# Fitting a nanobody to a helical site on a DNA alkylation repair protein

A surface that mixes oily side chains with charged ones poses a double problem: a binder gains by shielding the former from water, but must compensate any charge it buries. This site, on a bacterial DNA alkylation repair protein (possibly one domain of it), placed tryptophan, methionine and leucines beside acidic residues.

Target: MAKARNVTKQSLEEEVRSALRWLKSHSTKSTLEGMARYAIPSDKAFGVAYKDMKMLGRLLGRDHELAATLWDTGVYEARMVASFVADPSQVTPAQMDRWCKDFDN

Starting nanobody: QVQLAESGGGLVQPGGSLRLSCSASGGTDYLVDMGWYRQAPGKQRELVASIPVLRPSRTNYADSVKGRFTISRDNVEKRVYLEMNNLKPEDTAVYYCNARTLRDSYWGQGTQVTVSS

A model of the two together, with the target as the first chain:
């Protein structure tokens, strides 16, 4: 059925939305203000401490498609979590080059 | 610490249905998954179904229950459910709710499900 592929893509999008909600609920004003002081754009970051980003990666586990989808949101913390969630055995040279070019924080 | 309470067990005829419910309280913010295990007399406790908390579409089922049982979770009330349809005598067991954190597993006291021939 054509719907099996669409259901899987839809569930990845829902999982990313859940991850973003989790990150936003772990935002603190002090972390966000610190990111602004060190030139991390506040409109592309939630202000989540490193320990919480690492925790979310552990709660999500490894899933390369999830990592790619998190990265594509452009949110700073989602990209950090994507690096924790990525499956090293599935990273392609093209993907690594693209992520290195996009990652400037 | 996570505290779990099961309900919904009972006696049913073959082909019947039951819905188990489990509530979780305590340190539930860092759960990896919740699930149901069962143990029949003289047998090892076995996984029935599990649902990851942050990835609820990634449910797992034992082969013996696929297509008959459905696990679901209510994030608002911190509950997990097991809908059991087309029950068979071999489904007779004590069913235990389980919650896993990154470090520990937590268990309920169990609820008896009996499918009489």
């Amino acid at each position: 059925m054509a719907k099996a592929r669409n259901v899987t893509k839809q569930s990845l999008e829902e999982e990313v939305r859940s991850a973003l909600r989790w990150l936003k609920s772990h935002s603190t004003k002090s972390t966000l203000e610190g990111m602004a002081r060190y030139a991390i754009p506040s409109d592309k970051a939630f202000g989540v401490a490193y320990k919480d980003m690492k925790m979310l990666g552990r709660l999500l586990g490894r899933d390369h498609e999830l990592a790619a989808t998190l990265w594509d949101t452009g949110v700073y913390e989602a990209r950090m979590v994507a690096s924790f969630v990525a499956d090293p055995s599935q990273v392609t040279p093209a993907q690594m080059d693209r992520w290195c070019k996009d990652f400037d924080n | 610490q996570v505290q779990l309470a099961e309900s919904g067990g009972g006696l049913v005829q073959p082909g019947g249905s039951l819905r188990l419910s489990c509530s979780a309280s305590g340190g539930t913010d860092y759960l990896v998954d919740m699930g149901w295990y069962r143990q029949a007399p003289g047998k090892q406790r076995e996984l029935v179904a599990s649902i990851p908390v942050l990835r609820p579409s990634r449910t797992n089922y034992a082969d013996s229950v696929k297509g008959r049982f459905t696990i679901s979770r209510d994030n608002v009330e911190k509950r997990v459910y097991l809908e059991m349809n087309n029950l068979k005598p071999e489904d007779t067991a004590v069913y235990y709710c389980n919650a896993r954190t990154l470090r520990d597993s937590y268990w309920g006291q169990g609820t008896q499900v009996t499918v009489s021939s």

Every structure and outcome here was computed, and none was measured in a laboratory. Residues are numbered sequentially along each chain, and CDR1, CDR2 and CDR3 are the nanobody's binding loops.

## Trial 1: L54→D

The binder's L54, in CDR2, lay against target W22, L59 and L60. For binding, L54→D was predicted to be detrimental. No reliable pose emerged, plausibly because aspartate brought a charge into a hydrophobic patch.

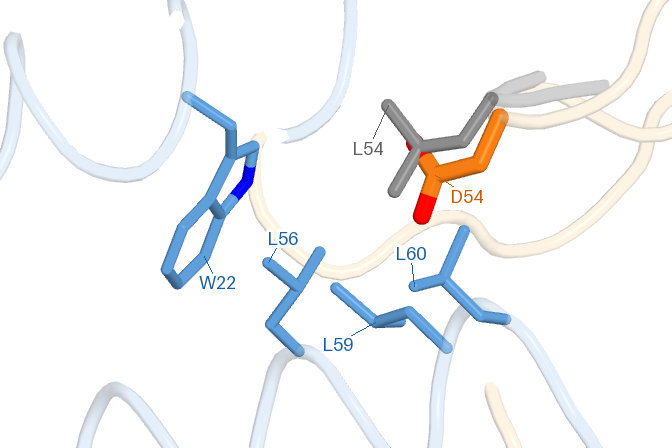
L54→D overlaid on the earlier pose near target W22, L59 and L60, with the old side chain gray, the new one orange and target residues blue. Dashes in these pictures mark polar contacts in a single prediction; the discussion ignores those that don't recur across predictions.

## Trial 2: Y30→L

In CDR1, Y30 touched target W22 and M55. With Y30→L, the complex was expected to form far less readily. The binder could not be placed with confidence, suggesting that hydrophobicity alone was insufficient here.

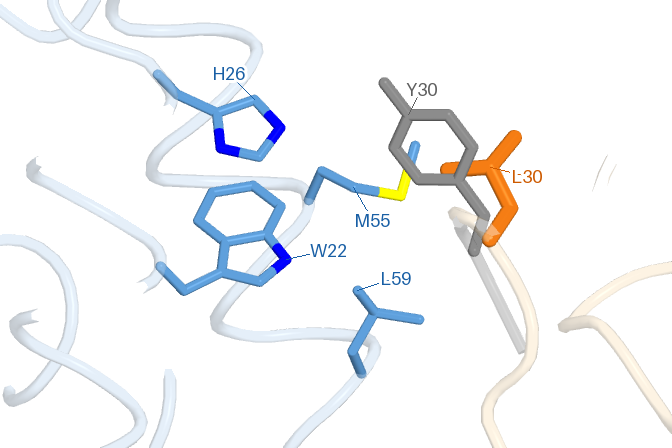
Y30→L overlaid on the earlier pose, near target W22 and M55.

## Trial 3: R55→D

R55, in CDR2, formed salt bridges with target E15 and D63 and rested against L60 and L66. Given R55→D, the nanobody was predicted to bind far worse. Its pose became uncertain; reversing the charge probably turned attraction into repulsion.

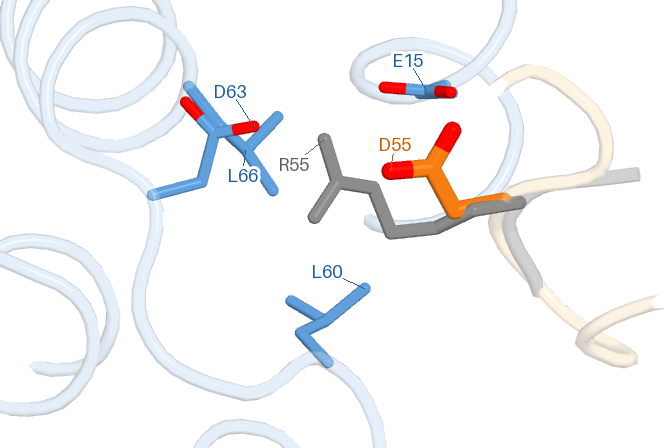
R55→D overlaid on the earlier pose, near target E15 and D63.

## Trial 4: R55→Y

Tyrosine next replaced the arginine bridging target E15 and D63. The model expected diminished binding and found no dependable pose. A neutral side chain could not form salt bridges, which likely accounted for the loss.

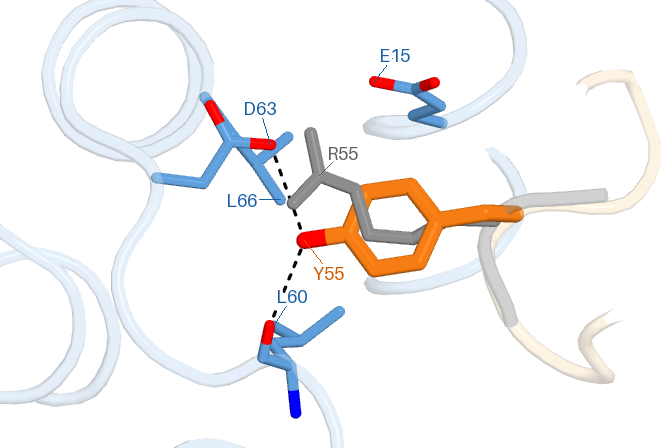
R55→Y with target E15, L60, D63 and L66.

## Trial 5: R55→F

Phenylalanine took arginine's place beside the same target acids and leucines. Versus the starting design, this variant was the weaker predicted binder. Its placement was unresolved, and a hydrophobic ring apparently could not compensate for the missing charge.

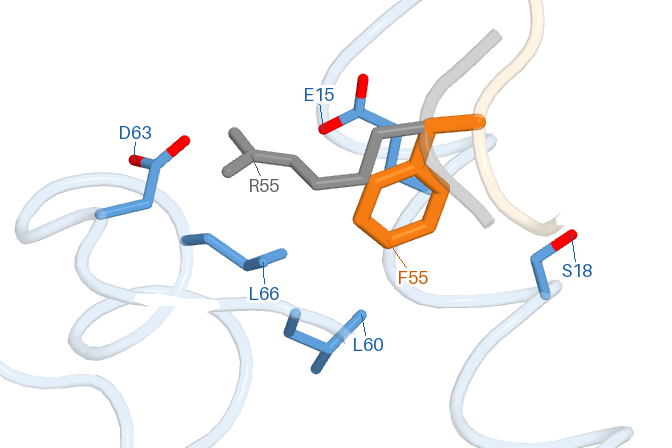
R55→F with target E15, L60, D63 and L66.

## Trial 6: V32→Y

V32, in CDR1, only grazed target L59. For predicted binding, V32→Y was beneficial, and it was carried into the best design so far. Tyrosine settled against L59, probably thanks to its longer reach and broad ring. Nearby, binder D29 gained contact with target H26, and binder Y30 a hydrogen bond to target D52.

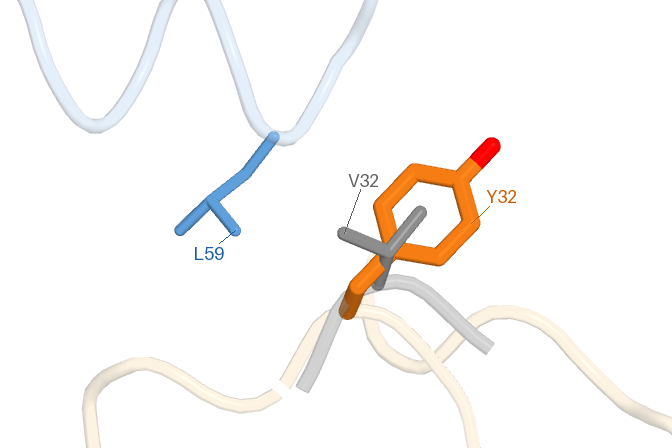
V32→Y beside target L59.

## Trial 7: Y32→I

Isoleucine replaced the new tyrosine resting on target L59. The modelled complex then formed far less readily. I32 scarcely reached L59, binder D29 lost its links to target W22 and H26, and Y30 lost its bond to target D52. The ring may therefore have helped position the surrounding loop.

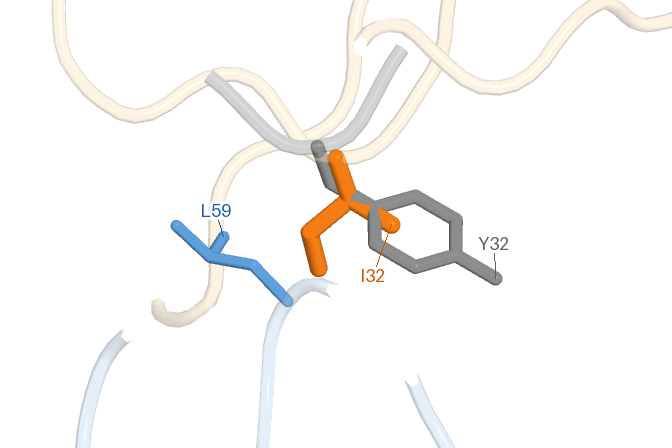
Y32→I beside target L59.

## Trial 8: L102→G

In CDR3, L102 leaned on the target's R58 and L59. Given L102→G, the nanobody was expected to bind worse. Glycine kept no consistent contact, and binder D29 no longer lay against target H26. Removing the side chain presumably left hydrophobic surface uncovered.

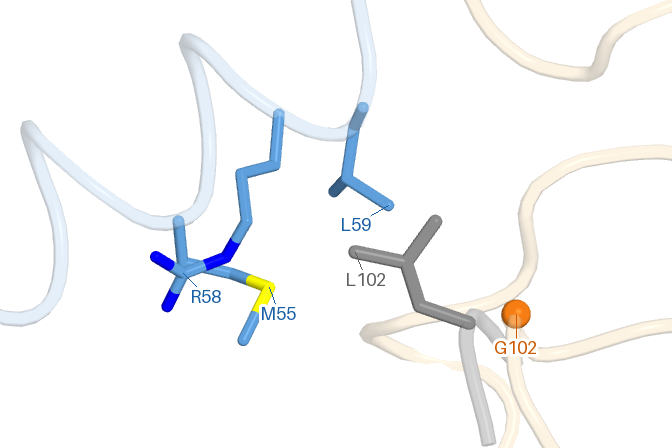
L102→G with target M55, R58 and L59.

## Trial 9: Y30→T

Y30 now touched target W22, H26 and M55 and hydrogen-bonded to D52. With Y30→T, the model expected essentially unaltered binding, and Y30 stayed. Threonine merely brushed target L59, while binder D29 gained a hydrogen bond to target H26. That bond may have offset the ring's lost contacts.

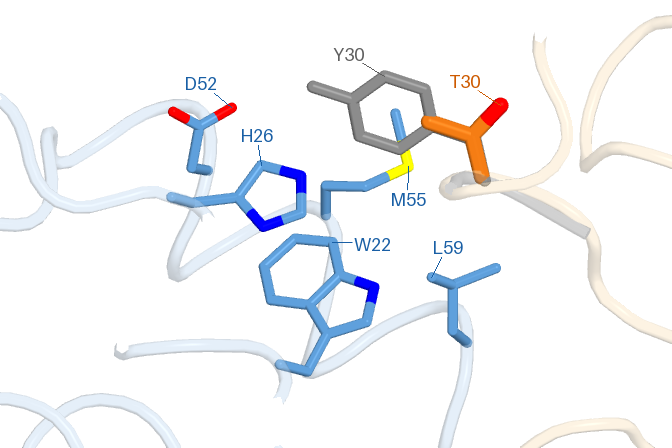
Y30→T with target W22, H26, D52, M55 and L59.

## Trial 10: R55→H + S57→Y

R55 held its salt bridges and bonded to the backbone of target L60; its CDR2 neighbor S57 hydrogen-bonded to target S11 and E15. Versus the best design so far, this variant was predicted to be much the weaker binder.

H55 hydrogen-bonded to E15 and the L60 backbone but made no salt bridges. Y57 met target S11 and E14, and binder L54 lost target W22. The new contacts seemingly could not replace the old, though neither substitution could be blamed alone.

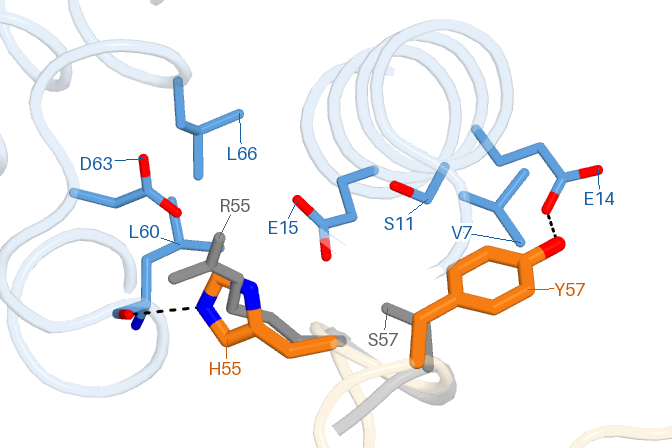
R55→H + S57→Y with target S11, E14, E15, L60 and D63.

## Trial 11: R55→Y

Tyrosine again replaced the arginine paired with target E15 and D63, now with Y32 present. As far as computed binding went, it was strongly detrimental. No trustworthy pose remained, suggesting that better CDR1 packing could not stand in for the salt bridges.

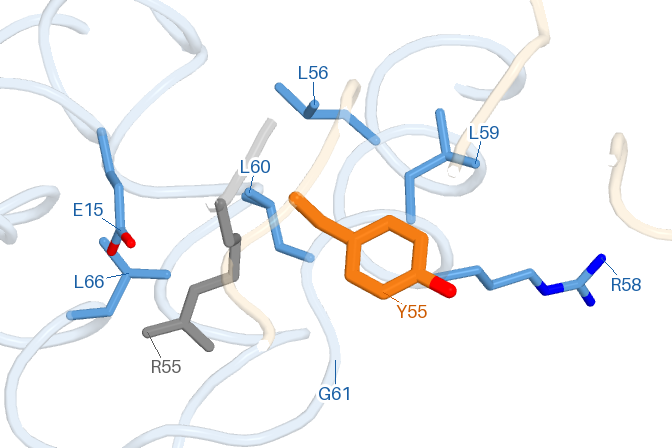
R55→Y overlaid on the earlier pose, near target E15, L60 and L66.

## Trial 12: L54→N

L54 still sat against target W22, L59 and L60. After L54→N, the complex was predicted to form far less readily, and its arrangement was uncertain. Asparagine is uncharged and near leucine's size, so polarity itself seemed costly in this patch.

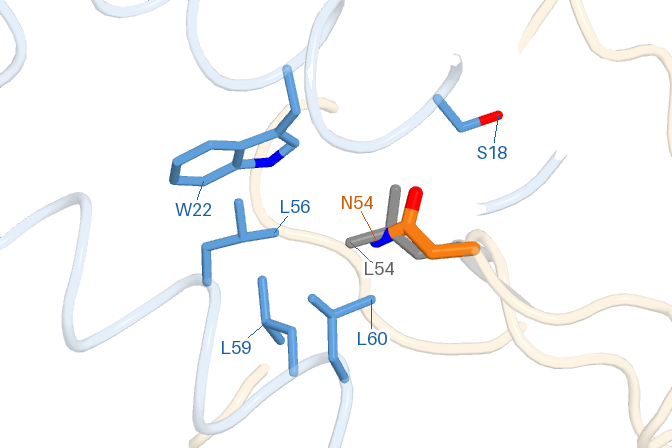
L54→N overlaid on the earlier pose, near target W22, L59 and L60.

## Trial 13: Y32→M

Flexible methionine replaced the ring lying on target L59. With it, the nanobody was expected to bind worse. M32 only skimmed L59, although binder L102 gained contact with target M55. Like valine and isoleucine, methionine apparently lacked the flat face that suited this spot.

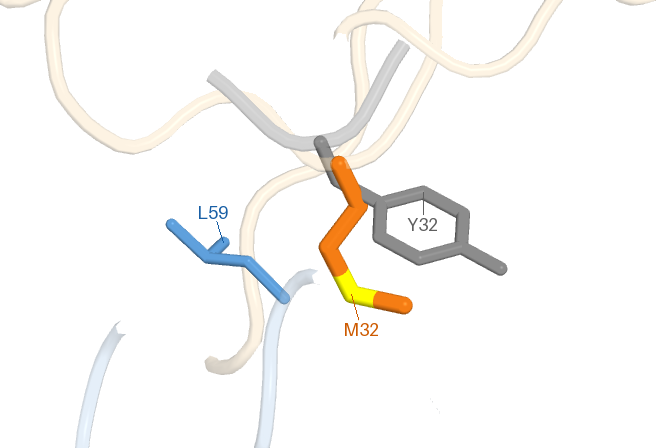
Y32→M beside target L59.

## Trial 14: D104→G

D104, in CDR3, had no persistent contact with the target. Given D104→G, the model expected improved binding, and the substitution was kept.

Glycine made no lasting contact either. Elsewhere, binder P56 met target E15, the S57 backbone bonded to E15, and L102 reached target M55, while hydrogen bonds to target W22 and S11 disappeared. The effect looked indirect, perhaps from greater backbone freedom or less negative charge, but the contacts did not settle why.

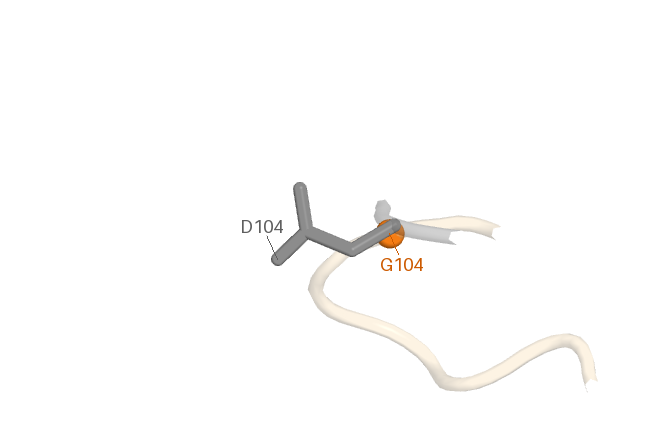
D104→G, with no target residue close enough to draw.

## Trial 15: L54→Q

L54 now touched target S18 as well as W22, L59 and L60. Against the best design so far, L54→Q gave a far weaker predicted binder. No convincing pose emerged; glutamine's amide probably suited the oily patch as poorly as asparagine's.

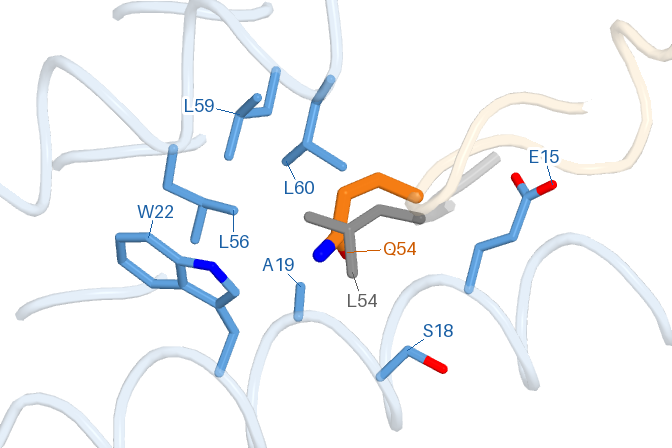
L54→Q overlaid on the earlier pose, near target S18, W22, L59 and L60.

## Trial 16: L54→P + R58→Y

L54 occupied that same patch, and the binder's own R58, in CDR2, formed a salt bridge with target D63. For modelled binding, this pair was severely detrimental. Without a reliable pose, a loop distorted by proline, lost packing and lost charge all remained possible causes.

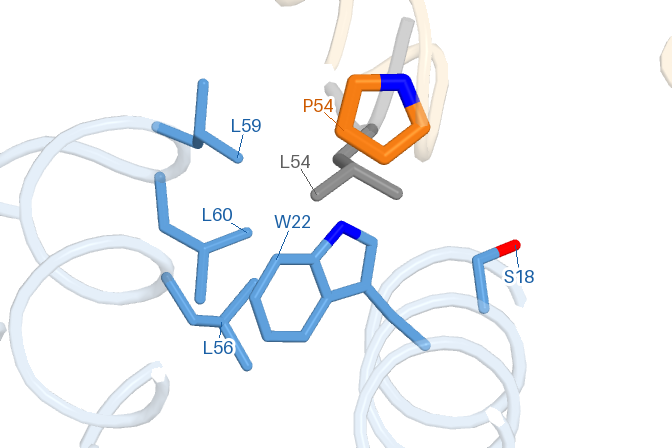
L54→P overlaid on the earlier pose, near target W22, L59 and L60.

## Trial 17: Y30→Q + L54→H

Y30 contacted target W22, M55 and D52, while L54 covered the adjoining leucines. With both substitutions, the complex was expected to form much less readily. Its geometry was unresolved. Polar histidine fitted the pattern of losses at position 54, but glutamine's share was unknown.

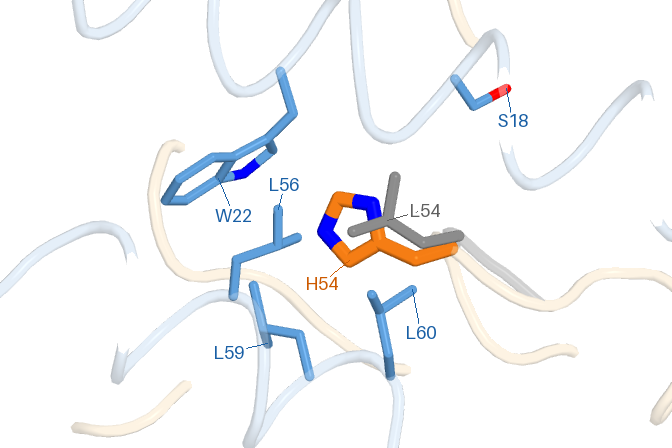
L54→H overlaid on the earlier pose, near target W22, L59 and L60.

## Trial 18: Y30→P + R58→K

Y30 held those same contacts, and binder R58 still paired with target D63. Given proline and lysine, the nanobody was predicted to bind better, and both were carried forward.

P30 nestled against target M55 and L59, and K58 preserved the salt bridge, although L54 lost target S18 and L102 lost M55. Proline may have stiffened CDR1 in a useful shape, but neither substitution was tested alone.

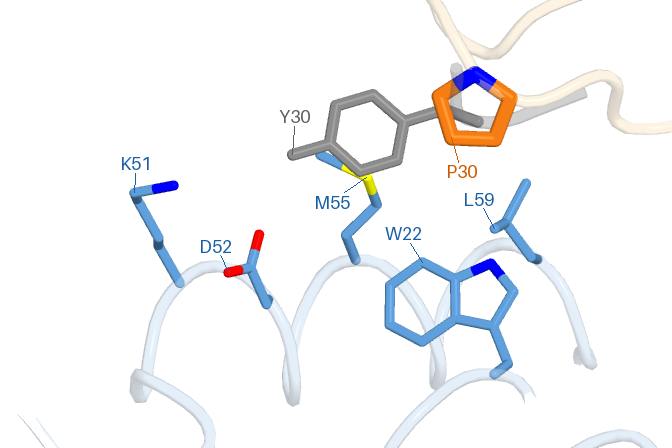
Y30→P with target W22, D52, M55 and L59.

## Trial 19: P30→I + L54→I

P30 rested on target M55 and L59, and L54 on W22, L59 and L60. With isoleucine at both positions, the model expected greatly diminished binding and offered no secure pose. Both positions stayed hydrophobic, so side-chain shape or backbone preference probably mattered at one or both.

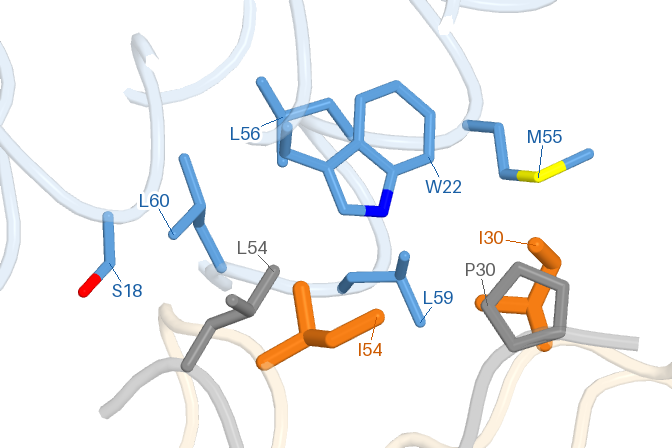
P30→I + L54→I overlaid on the earlier pose, near target W22, M55, L59 and L60.

## The resulting design and what the target favored

The best design overall came from trial 18 and carried Y30→P + V32→Y + R58→K + D104→G. It was predicted to bind far better than the start, with moderate confidence in its interface.

Final nanobody: QVQLAESGGGLVQPGGSLRLSCSASGGTDPLYDMGWYRQAPGKQRELVASIPVLRPSKTNYADSVKGRFTISRDNVEKRVYLEMNNLKPEDTAVYYCNARTLRGSYWGQGTQVTVSS

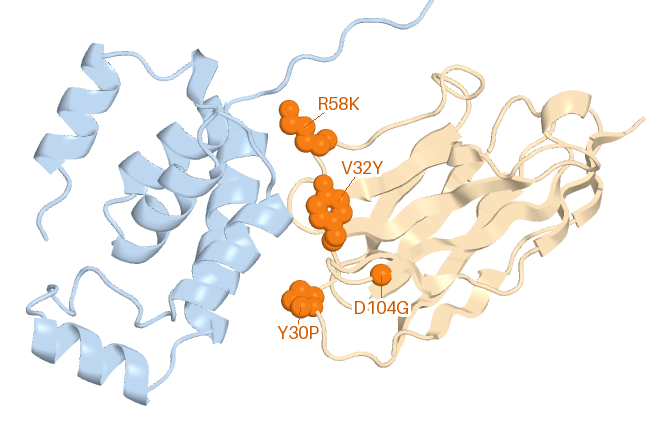
The final complex, with the target pale blue, the binder pale orange and side chains that differ from the start as orange spheres.

The predictions favored a CDR2 that answered both chemistries of the site: leucine at 54 against target W22, L59 and L60, and arginine at 55 bridging target E15 and D63. Every improved design also kept S57, a hydrogen-bond partner for E15, and a positive residue at 58 facing D63, though neither position was varied alone.

Around that core, they favored covering target L59 with a tyrosine ring at 32 and leucine at 102, and preferred glycine to aspartate at 104. Position 30 followed no simple rule: it accommodated tyrosine, threonine and, alongside K58, proline, yet leucine fared badly in the starting design. The predictions argued against polar residues at 54, neutral or acidic residues at 55, aliphatic replacements for Y32, and removing the side chain at 102.